# Fitting a nanobody to an archaeal cupin

Our target is a cupin type-2 domain-containing protein from Archaea. Here is its sequence: MSRIEVVRGSELGVGDSTQGIIRRKAFDSETAIVSLSQVAPGIVSGWHHHGTRQLYGFIVSGRLQLEYFLSKQEIADLNVGDFFYIPAELVHRDLNPNKDRELVVVNILVGSGPAVINVDSPSGKIR

The site spans several strands and their neighbouring loops, and we approach it with this nanobody: EVQLVESGGGLVQPGGSLRLSCAASGFTFSDALYIGWVRRAPGKGEELVAYIFRIIGLTDYADSVKGRFTISADISKNTAYLQMNSLRVEDTAVYYCAKLENVFSIPSDHWGQGTLVTVSS

Co-folded model of the target and the binder:
């Protein structure tokens, strides 16, 4: 890459969206996926991880709770202006706990491989 | 005091055009996550027909109006607009502007009086 690339926010298209989540992809390269997500009030995602990818995030608006398990339940509670990091292979789920305010979050998935791997439980077993 | 004043509605024939305006006071659209237009047709629920995702400057539209309606805003005047072209009888509704916290659900008790658009021959 020999020049600075710019993606205008006004020109972002809808990518791989799910019920209650609109994902808008800015970059999708061999080394990173950069996106902005709009997450409906009250949405609780399924359990998932990002395979070998590492995730760096930033809360643009709203509130995010990340639930995961080590020896017991852990919750990272994030507010506007917070940055966060999710290690590779760590099973978690996302909660927007607000009942009427949307979560807007920037996600940077570093590395390669599948962006999301859904699992049935916090233990992470895929069948 | 928070107020929203919609204007520009009226009676128009099918295929015609109208431009709606919404002046806000008591708060600023510069602080809004979304600026939107919602309509309520007689006997029907609310429909979000257009919005501006203000942080990124993106506009989006309901499929029912895409290509015919254009939302815009003048933040310095704290005013939103809806240009409605190629109007159809099914566009008949009371139109409300809103500051929205999300585009997935529509709170009904934070709107102004609305402006009536009637499309008929």
């Amino acid at each position: 890459m020999s020049r600075i690339e710019v993606v205008r926010g006004s020109e972002l298209g809808v990518g791989d969206s799910t019920q209650g989540i609109i994902r808008r992809k800015a970059f999708d390269s061999e080394t990173a996926i950069v996106s902005l997500s709009q997450v409906a009030p009250g949405i609780v995602s399924g359990w998932h991880h990002h395979g070998t990818r590492q995730l760096y995030g930033f809360i643009v608006s709203g509130r995010l709770q990340l639930e995961y398990f080590l020896s017991k339940q852990e919750i990272a509670d994030l507010n506007v202006g917070d940055f966060f990091y999710i290690p590779a292979e760590l099973v978690h789920r996302d909660l927007n706990p607000n009942k009427d305010r949307e979560l807007v979050v920037v996600n940077i998935l570093v590395g390669s491989g599948p962006a999301v791997i859904n699992v049935d439980s916090p233990s992470g077993k895929i069948r | 005091e928070v107020q929203l004043v919609e204007s520009g509605g009226g009676l128009v024939q099918p295929g015609g055009s109208l431009r709606l305006s919404c002046a806000a006071s008591g708060f600023t659209f510069s602080d809004a996550l979304y600026i939107g237009w919602v309509r309520r047709a007689p006997g029907k629920g609310e429909e979000l027909v257009a919005y501006i995702f203000r942080i990124i400057g993106l506009t989006d539209y309901a499929d029912s109006v895409k290509g015919r309606f254009t939302i815009s805003a003048d933040i310095s005047k704290n005013t939103a607009y809806l240009q409605m072209n190629s109007l159809r009888v099914e566009d008949t509704a009371v139109y409300y502007c809103a500051k929205l916290e999300n585009v997935f659900s529509i709170p009904s008790d934070h709107w102004g009086q609305g402006t009536l658009v009637t499309v008929s021959s």

Numbering runs sequentially along each chain, without an antibody scheme. Every structure and outcome I describe is computed rather than measured, so real binding may differ.

The target's strands offer hydrophobic Ile22, Leu36, Val60 and Val104 alongside polar Gln38 and Arg24. Its loops supply Gly9, Ser10, Leu12, Pro41 and a charged run of Asp100, Arg101 and Glu102. The binder meets them with all three of its binding loops, CDR1, CDR2 and CDR3. In each round, a script makes substitutions in the best design so far, which I call the baseline.

## CDR2 and its neighbouring loops

We begin by changing binder Phe53 to Tyr. The phenylalanine rests against target Leu36, Gln38 and Val104. Against the baseline, this variant loses heavily on predicted affinity. It cannot be placed reliably on the target, but I suspect the added hydroxyl is hard to accommodate in a largely hydrophobic spot.

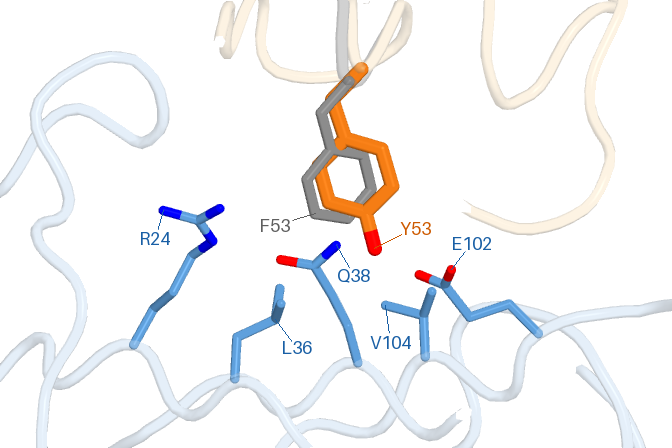
Binder Phe53 to Tyr, overlaid on the earlier pose, with the old side chain gray, the new one orange and target residues including Leu36, Gln38 and Val104 blue. Throughout, dashed lines are the polar contacts of just the one model drawn; the text counts only contacts that most of the models share.

Round two changes binder Tyr34 to His, Glu101 to Lys and Ser105 to Phe. The tyrosine hydrogen-bonds to target Gln38 and Glu102, the glutamate forms a salt bridge with target Arg101, and the serine has no regular partner. Predicted binding is far worse than the baseline's. With no trustworthy pose and three changes together, we cannot assign blame.

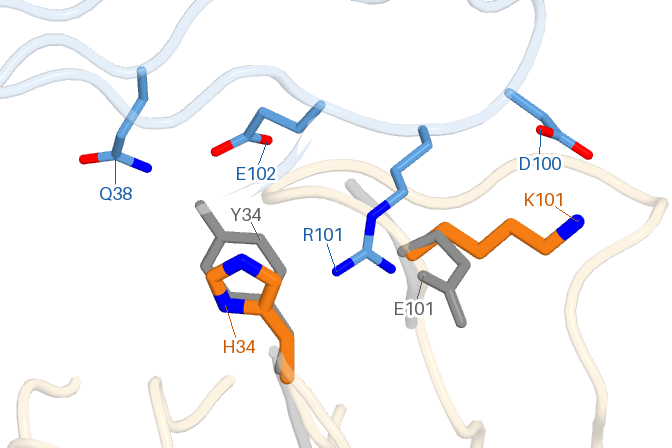
Binder Tyr34 to His and Glu101 to Lys, overlaid on the earlier pose near target Gln38, Asp100, Arg101 and Glu102.

Next comes binder Leu58 to Asp, where the leucine touches target Ser10, Leu12 and Arg24. In this model, the substitution appears to leave the binder worse at binding. Its new contacts are uncertain. An acid could pair with the arginine, but that probably does not repay the loss of hydrophobic surface.

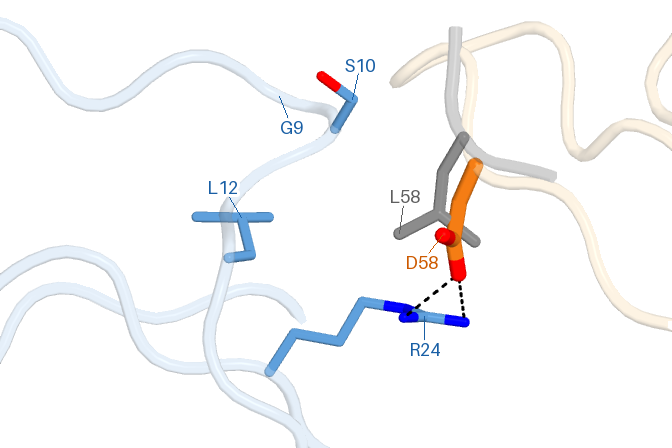
Binder Leu58 to Asp, beside target Ser10, Leu12 and Arg24.

Still on the starting design, we change binder Phe53 to Leu, Ser105 to Phe and Pro107 to Ser. Of these, only Phe53 has lasting contacts, with target Leu36, Gln38 and Val104. My prediction is that the combination strengthens binding, and it becomes the baseline.

Binder Phe105 now lies against target Pro41, while binder Leu53 only grazes the target and Ser107 stays free. Elsewhere, binder Tyr51 gains a hydrogen bond to target Gln38, and binder Leu33 and Leu58 ease away from target Val104 and Ser10, respectively. Aromatic rings often stack well on proline, which may explain the gain, although this round isolates none of the three.

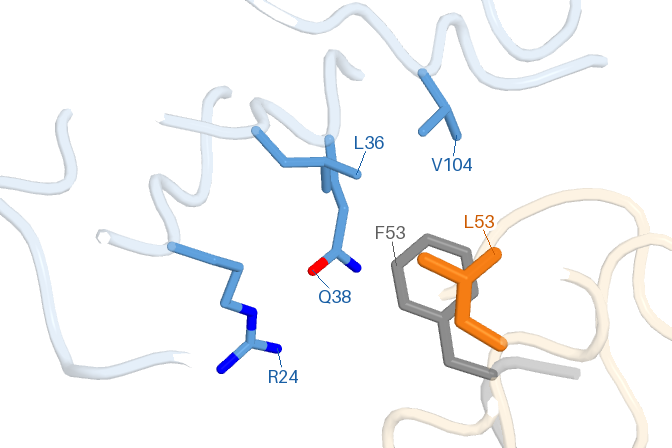
Binder Phe53 to Leu, with target Arg24, Leu36, Gln38 and Val104.

## The middle of CDR3 and the strands

Round five changes binder Val103 to Tyr. The valine hydrogen-bonds through its backbone to target Glu102. Against the baseline, the variant loses by a wide margin on computed affinity. No dependable pose emerges. Tyrosine has the same backbone atoms, so perhaps its bulk disturbs the loop shape that presents them.

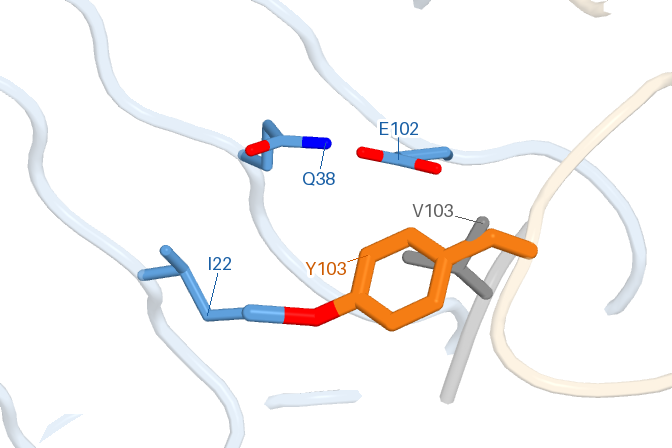
Binder Val103 to Tyr, near target Ile22, Gln38 and Glu102.

Next door, we change binder Phe104 to Met. This ring nestles among target Gly20, Ile22, Gln38, Val39, Ala40 and Glu102. Modelled binding is much worse than the baseline's. Methionine retains only Ile22 and Ala40 of those partners, and binder Tyr51 loses its bond to target Gln38. A slender, flexible chain apparently cannot cover what a flat ring does.

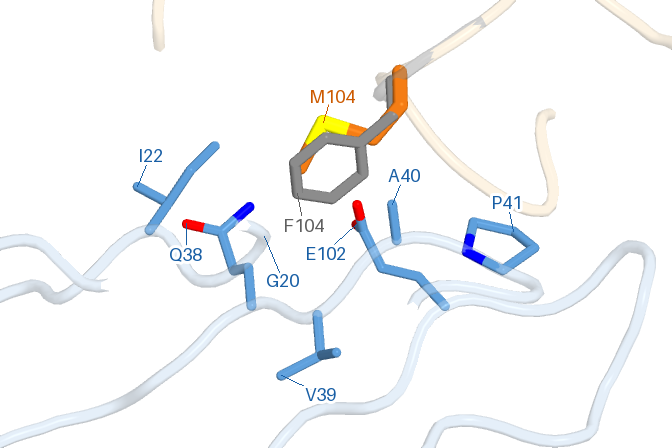
Binder Phe104 to Met, among target residues including Ile22, Gln38 and Ala40.

Round seven combines binder Leu33 to Thr, Tyr34 to Arg and Leu53 to Met. Both leucines brush the surface around target Val104, and the tyrosine bonds to target Gln38 and Glu102. In this model, the trio appears to leave the binder far worse at binding. Its placement is unresolved, so contacts cannot tell us why.

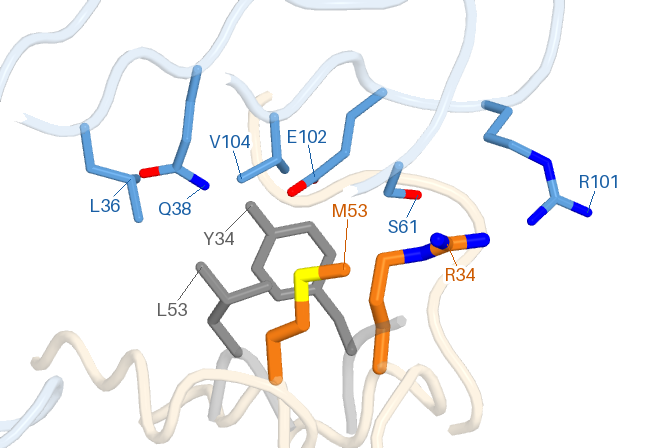
Binder Tyr34 to Arg and Leu53 to Met, near target Leu36, Gln38, Glu102 and Val104.

## CDR3 and the loops around target Pro41

Now we change binder Glu101 to Lys alone. The glutamate pairs with target Arg101 and shares a backbone hydrogen bond with target Glu102. I expect this reversal to strengthen binding, and we carry it forward.

The lysine keeps the backbone bond, lies along target Asp100 and Arg101, and forms a salt bridge with that aspartate. Binder Leu33 also settles back onto target Val104. Since two acids flank the target's arginine, a positive charge plausibly suits this loop better overall.

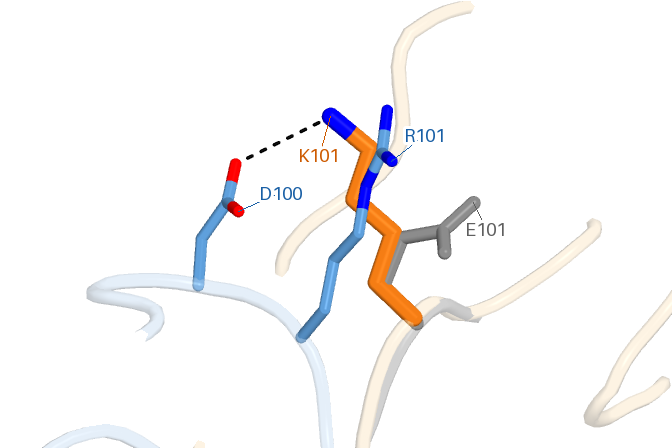
Binder Glu101 to Lys, facing target Asp100 and Arg101.

Round nine changes binder Phe104 to Ile, at the ring that reaches from target Gly20 and Ile22 across to Glu102. Against the new baseline, the variant loses badly on predicted affinity. It has no reliable pose. Taken with methionine, this suggests that the position needs the ring's size and shape as well as its hydrophobicity.

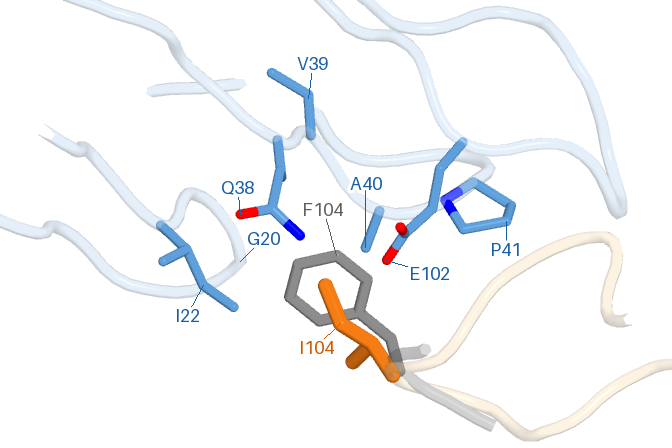
Binder Phe104 to Ile, among target residues including Gly20, Ile22 and Glu102.

Then comes binder Phe105 to Asn. The phenylalanine currently covers target Pro41 and Asp100. Computed binding is far worse than the baseline's. Asparagine finds no lasting contact, probably because a short polar side chain cannot replace the ring's broad face.

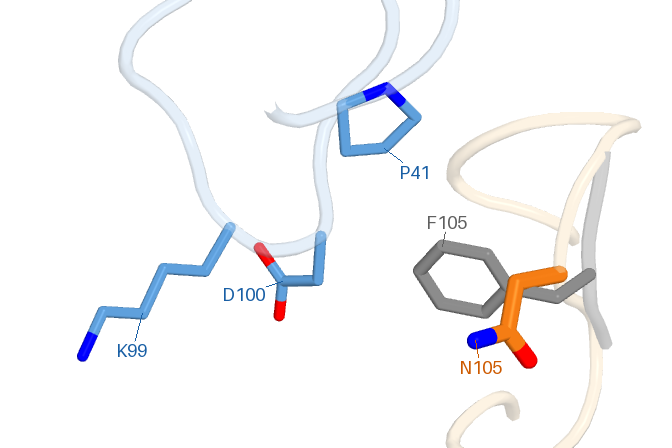
Binder Phe105 to Asn, beside target Pro41, Lys99 and Asp100.

Round eleven changes binder Asn102 to Val. The asparagine touches target Pro41 and Glu102 and hydrogen-bonds to the backbone of target Asp100. In this model, valine appears to leave the binder much worse at binding. It touches target Pro41, Arg101 and Glu102, but the hydrogen bond is gone, and binder Lys101 no longer lies snugly against target Asp100. That bond likely holds the two loops in register.

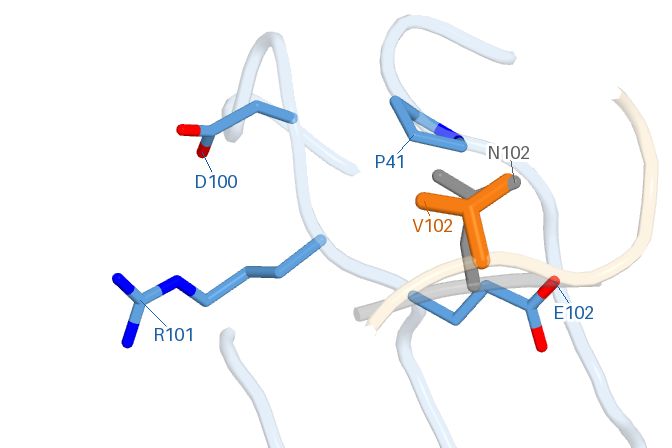
Binder Asn102 to Val, with target Pro41, Asp100, Arg101 and Glu102.

We next change binder Phe105 to Gly, where the ring meets target Pro41 and Asp100. My prediction is that this greatly weakens binding. Glycine makes no sustained contact. It may also loosen the loop, but the missing ring is the simplest explanation covering both glycine and asparagine.

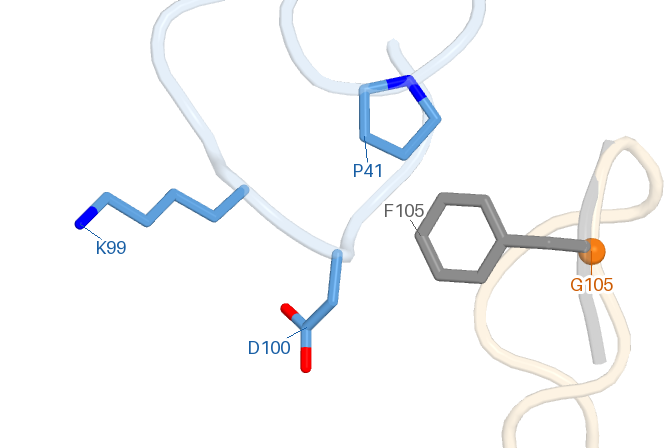
Binder Phe105 to Gly, beside target Pro41, Lys99 and Asp100.

Round thirteen combines binder Arg54 to Met, Phe105 to Gly and Ser107 to Gly. Only the phenylalanine has steady partners, target Pro41 and Asp100. Against the baseline, the variant loses on predicted affinity. None of the new residues engages the target, and binder Leu33 and Leu53 slip from target Val104 and Gln38, respectively. Losing the ring probably hurts again, though the contacts do not explain why the drop is milder than with that substitution alone.

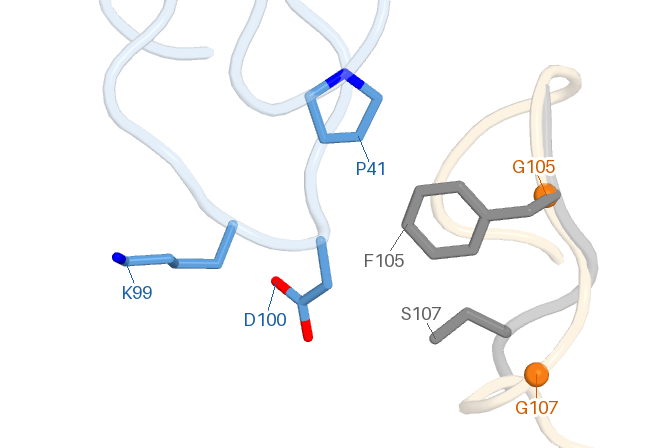
Binder Phe105 to Gly and Ser107 to Gly, near target Pro41, Lys99 and Asp100.

Now we change binder Lys101 to Ile, Phe104 to Ile and Phe105 to Ile. The lysine pairs with target Asp100, and the rings cover the patches around target Ile22 and Pro41. Expected binding is far worse than the baseline's, and no clear pose emerges. Isoleucine at binder position 104 is costly by itself, so we learn little about the other two.

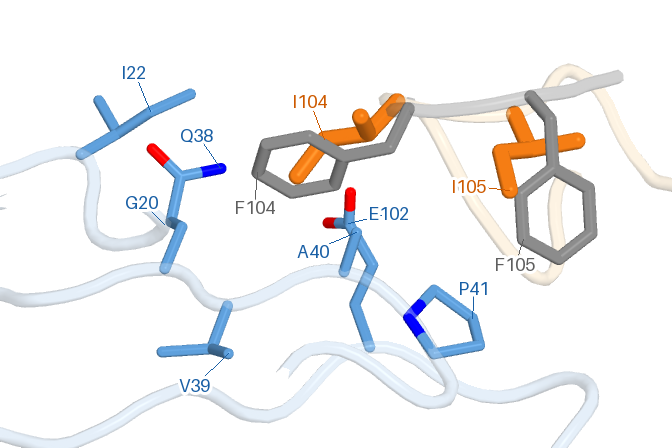
Binder Phe104 to Ile and Phe105 to Ile, near target Ile22, Gln38, Ala40 and Pro41.

## CDR1, CDR2 and the wider interface

Round fifteen changes binder Leu58 to Ser. In the baseline, this leucine leans on target Leu12 and Arg24. In this model, serine appears to leave the binder far worse at binding. It only skims target Gly9, Ser10 and Arg24, although binder Ile56 gains contact with target Leu36. As with aspartate, a smaller polar group seems a poor replacement for leucine's hydrocarbon.

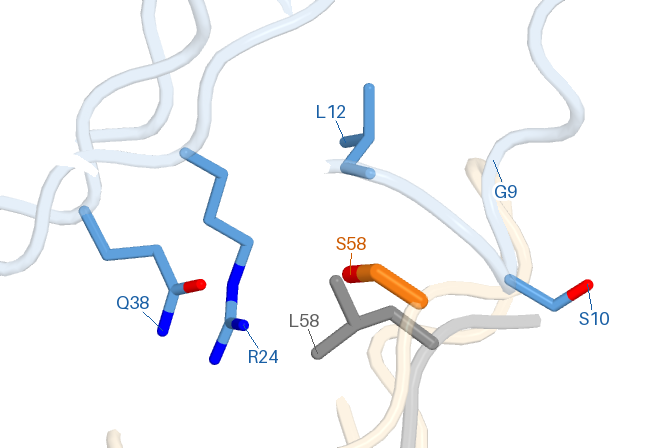
Binder Leu58 to Ser, near target Gly9, Ser10, Leu12 and Arg24.

Next we change binder Tyr34 to His alone. The tyrosine rests on target Glu102 and hydrogen-bonds to both it and target Gln38. I expect this substitution to strengthen binding, and it joins the baseline.

Histidine keeps both interactions with the glutamate, while neither it nor binder Tyr51 now bonds to target Gln38. The contacts therefore do not explain the gain. Possibly a smaller polar ring fits more comfortably beside the acid.

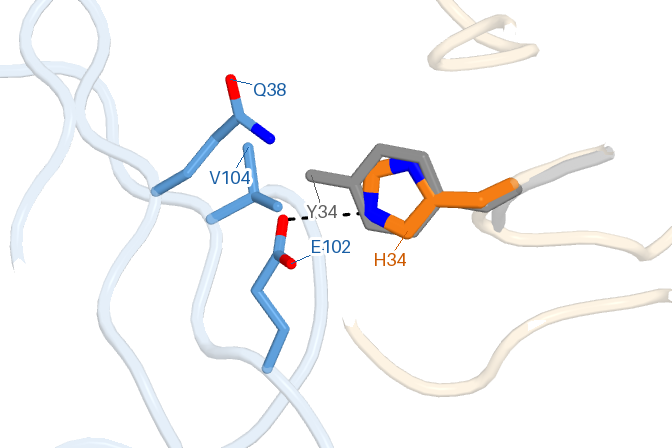
Binder Tyr34 to His, with target Gln38, Glu102 and Val104.

Round seventeen changes binder Leu33 to Tyr, Asn102 to Ile and Ser107 to Tyr. The leucine contacts target Glu102 and Val104, the asparagine bonds to the backbone of target Asp100, and the serine just reaches that aspartate. Against the baseline, the variant loses heavily on modelled affinity. Its pose is uncertain. Like valine, isoleucine cannot make the asparagine's hydrogen bond, but either bulky tyrosine could also contribute.

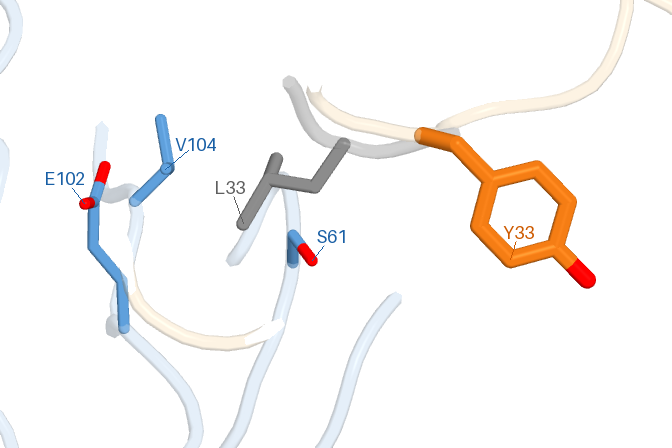
Binder Leu33 to Tyr, overlaid on the earlier pose near target Ser61, Glu102 and Val104.

Round eighteen changes binder His34 to Phe, Leu53 to Tyr and Leu58 to Ile. The histidine bonds to target Glu102, the first leucine touches target Gln38, and the second meets target Leu12 and Arg24. Predicted binding is much worse than the baseline's. Without a reliable pose, I can only suspect the loss of histidine's hydrogen bond and the tyrosine that already fares poorly in round one.

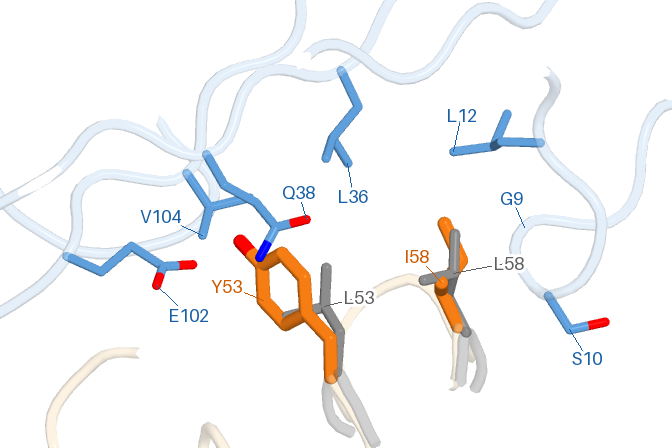
Binder Leu53 to Tyr and Leu58 to Ile, overlaid on the earlier pose near target Leu12, Leu36, Gln38 and Val104.

## The whole interface

The best design comes from round sixteen and is predicted to bind far better than the start. It carries Tyr34 to His, Phe53 to Leu, Glu101 to Lys, Ser105 to Phe and Pro107 to Ser.

Here is its sequence: EVQLVESGGGLVQPGGSLRLSCAASGFTFSDALHIGWVRRAPGKGEELVAYILRIIGLTDYADSVKGRFTISADISKNTAYLQMNSLRVEDTAVYYCAKLKNVFFISSDHWGQGTLVTVSS

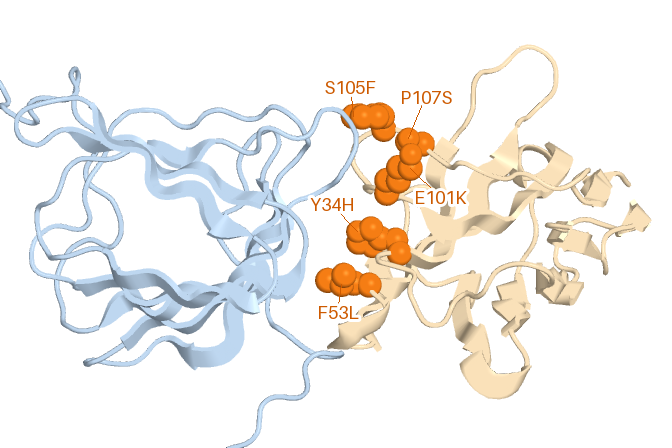
The final complex, with the target pale blue, the binder pale orange and side chains that differ from the start as orange spheres.

Notice that it contains all three substitutions that fail together in round two. Only binder Leu53 and Ser107 separate the two designs, so the value of a substitution appears to depend on its surroundings.

So what does this target want? In the binder's CDR3, the predictions favor two aromatic rings, Phe104 in the patch around target Ile22 and Ala40, and Phe105 against target Pro41. They favor a positive Lys101 and a hydrogen-bonding Asn102 to engage the side chain and backbone of target Asp100, with a compact binder Val103 alongside.

In CDR1, they favor the small polar ring of His34 against target Glu102. In CDR2, they favor hydrophobic Leu58 against target Leu12 and Arg24. Binder Leu33, Leu53, Ile55 and Ile56 add further packing, and binder Tyr51 and Asp60 make polar contacts with target Arg24, though none of these residues is tested in isolation.

The predictions warn against tyrosine at binder positions 53 and 103, small polar residues at 58, losing the hydrogen bond at 102, and giving up either ring at 104 or 105.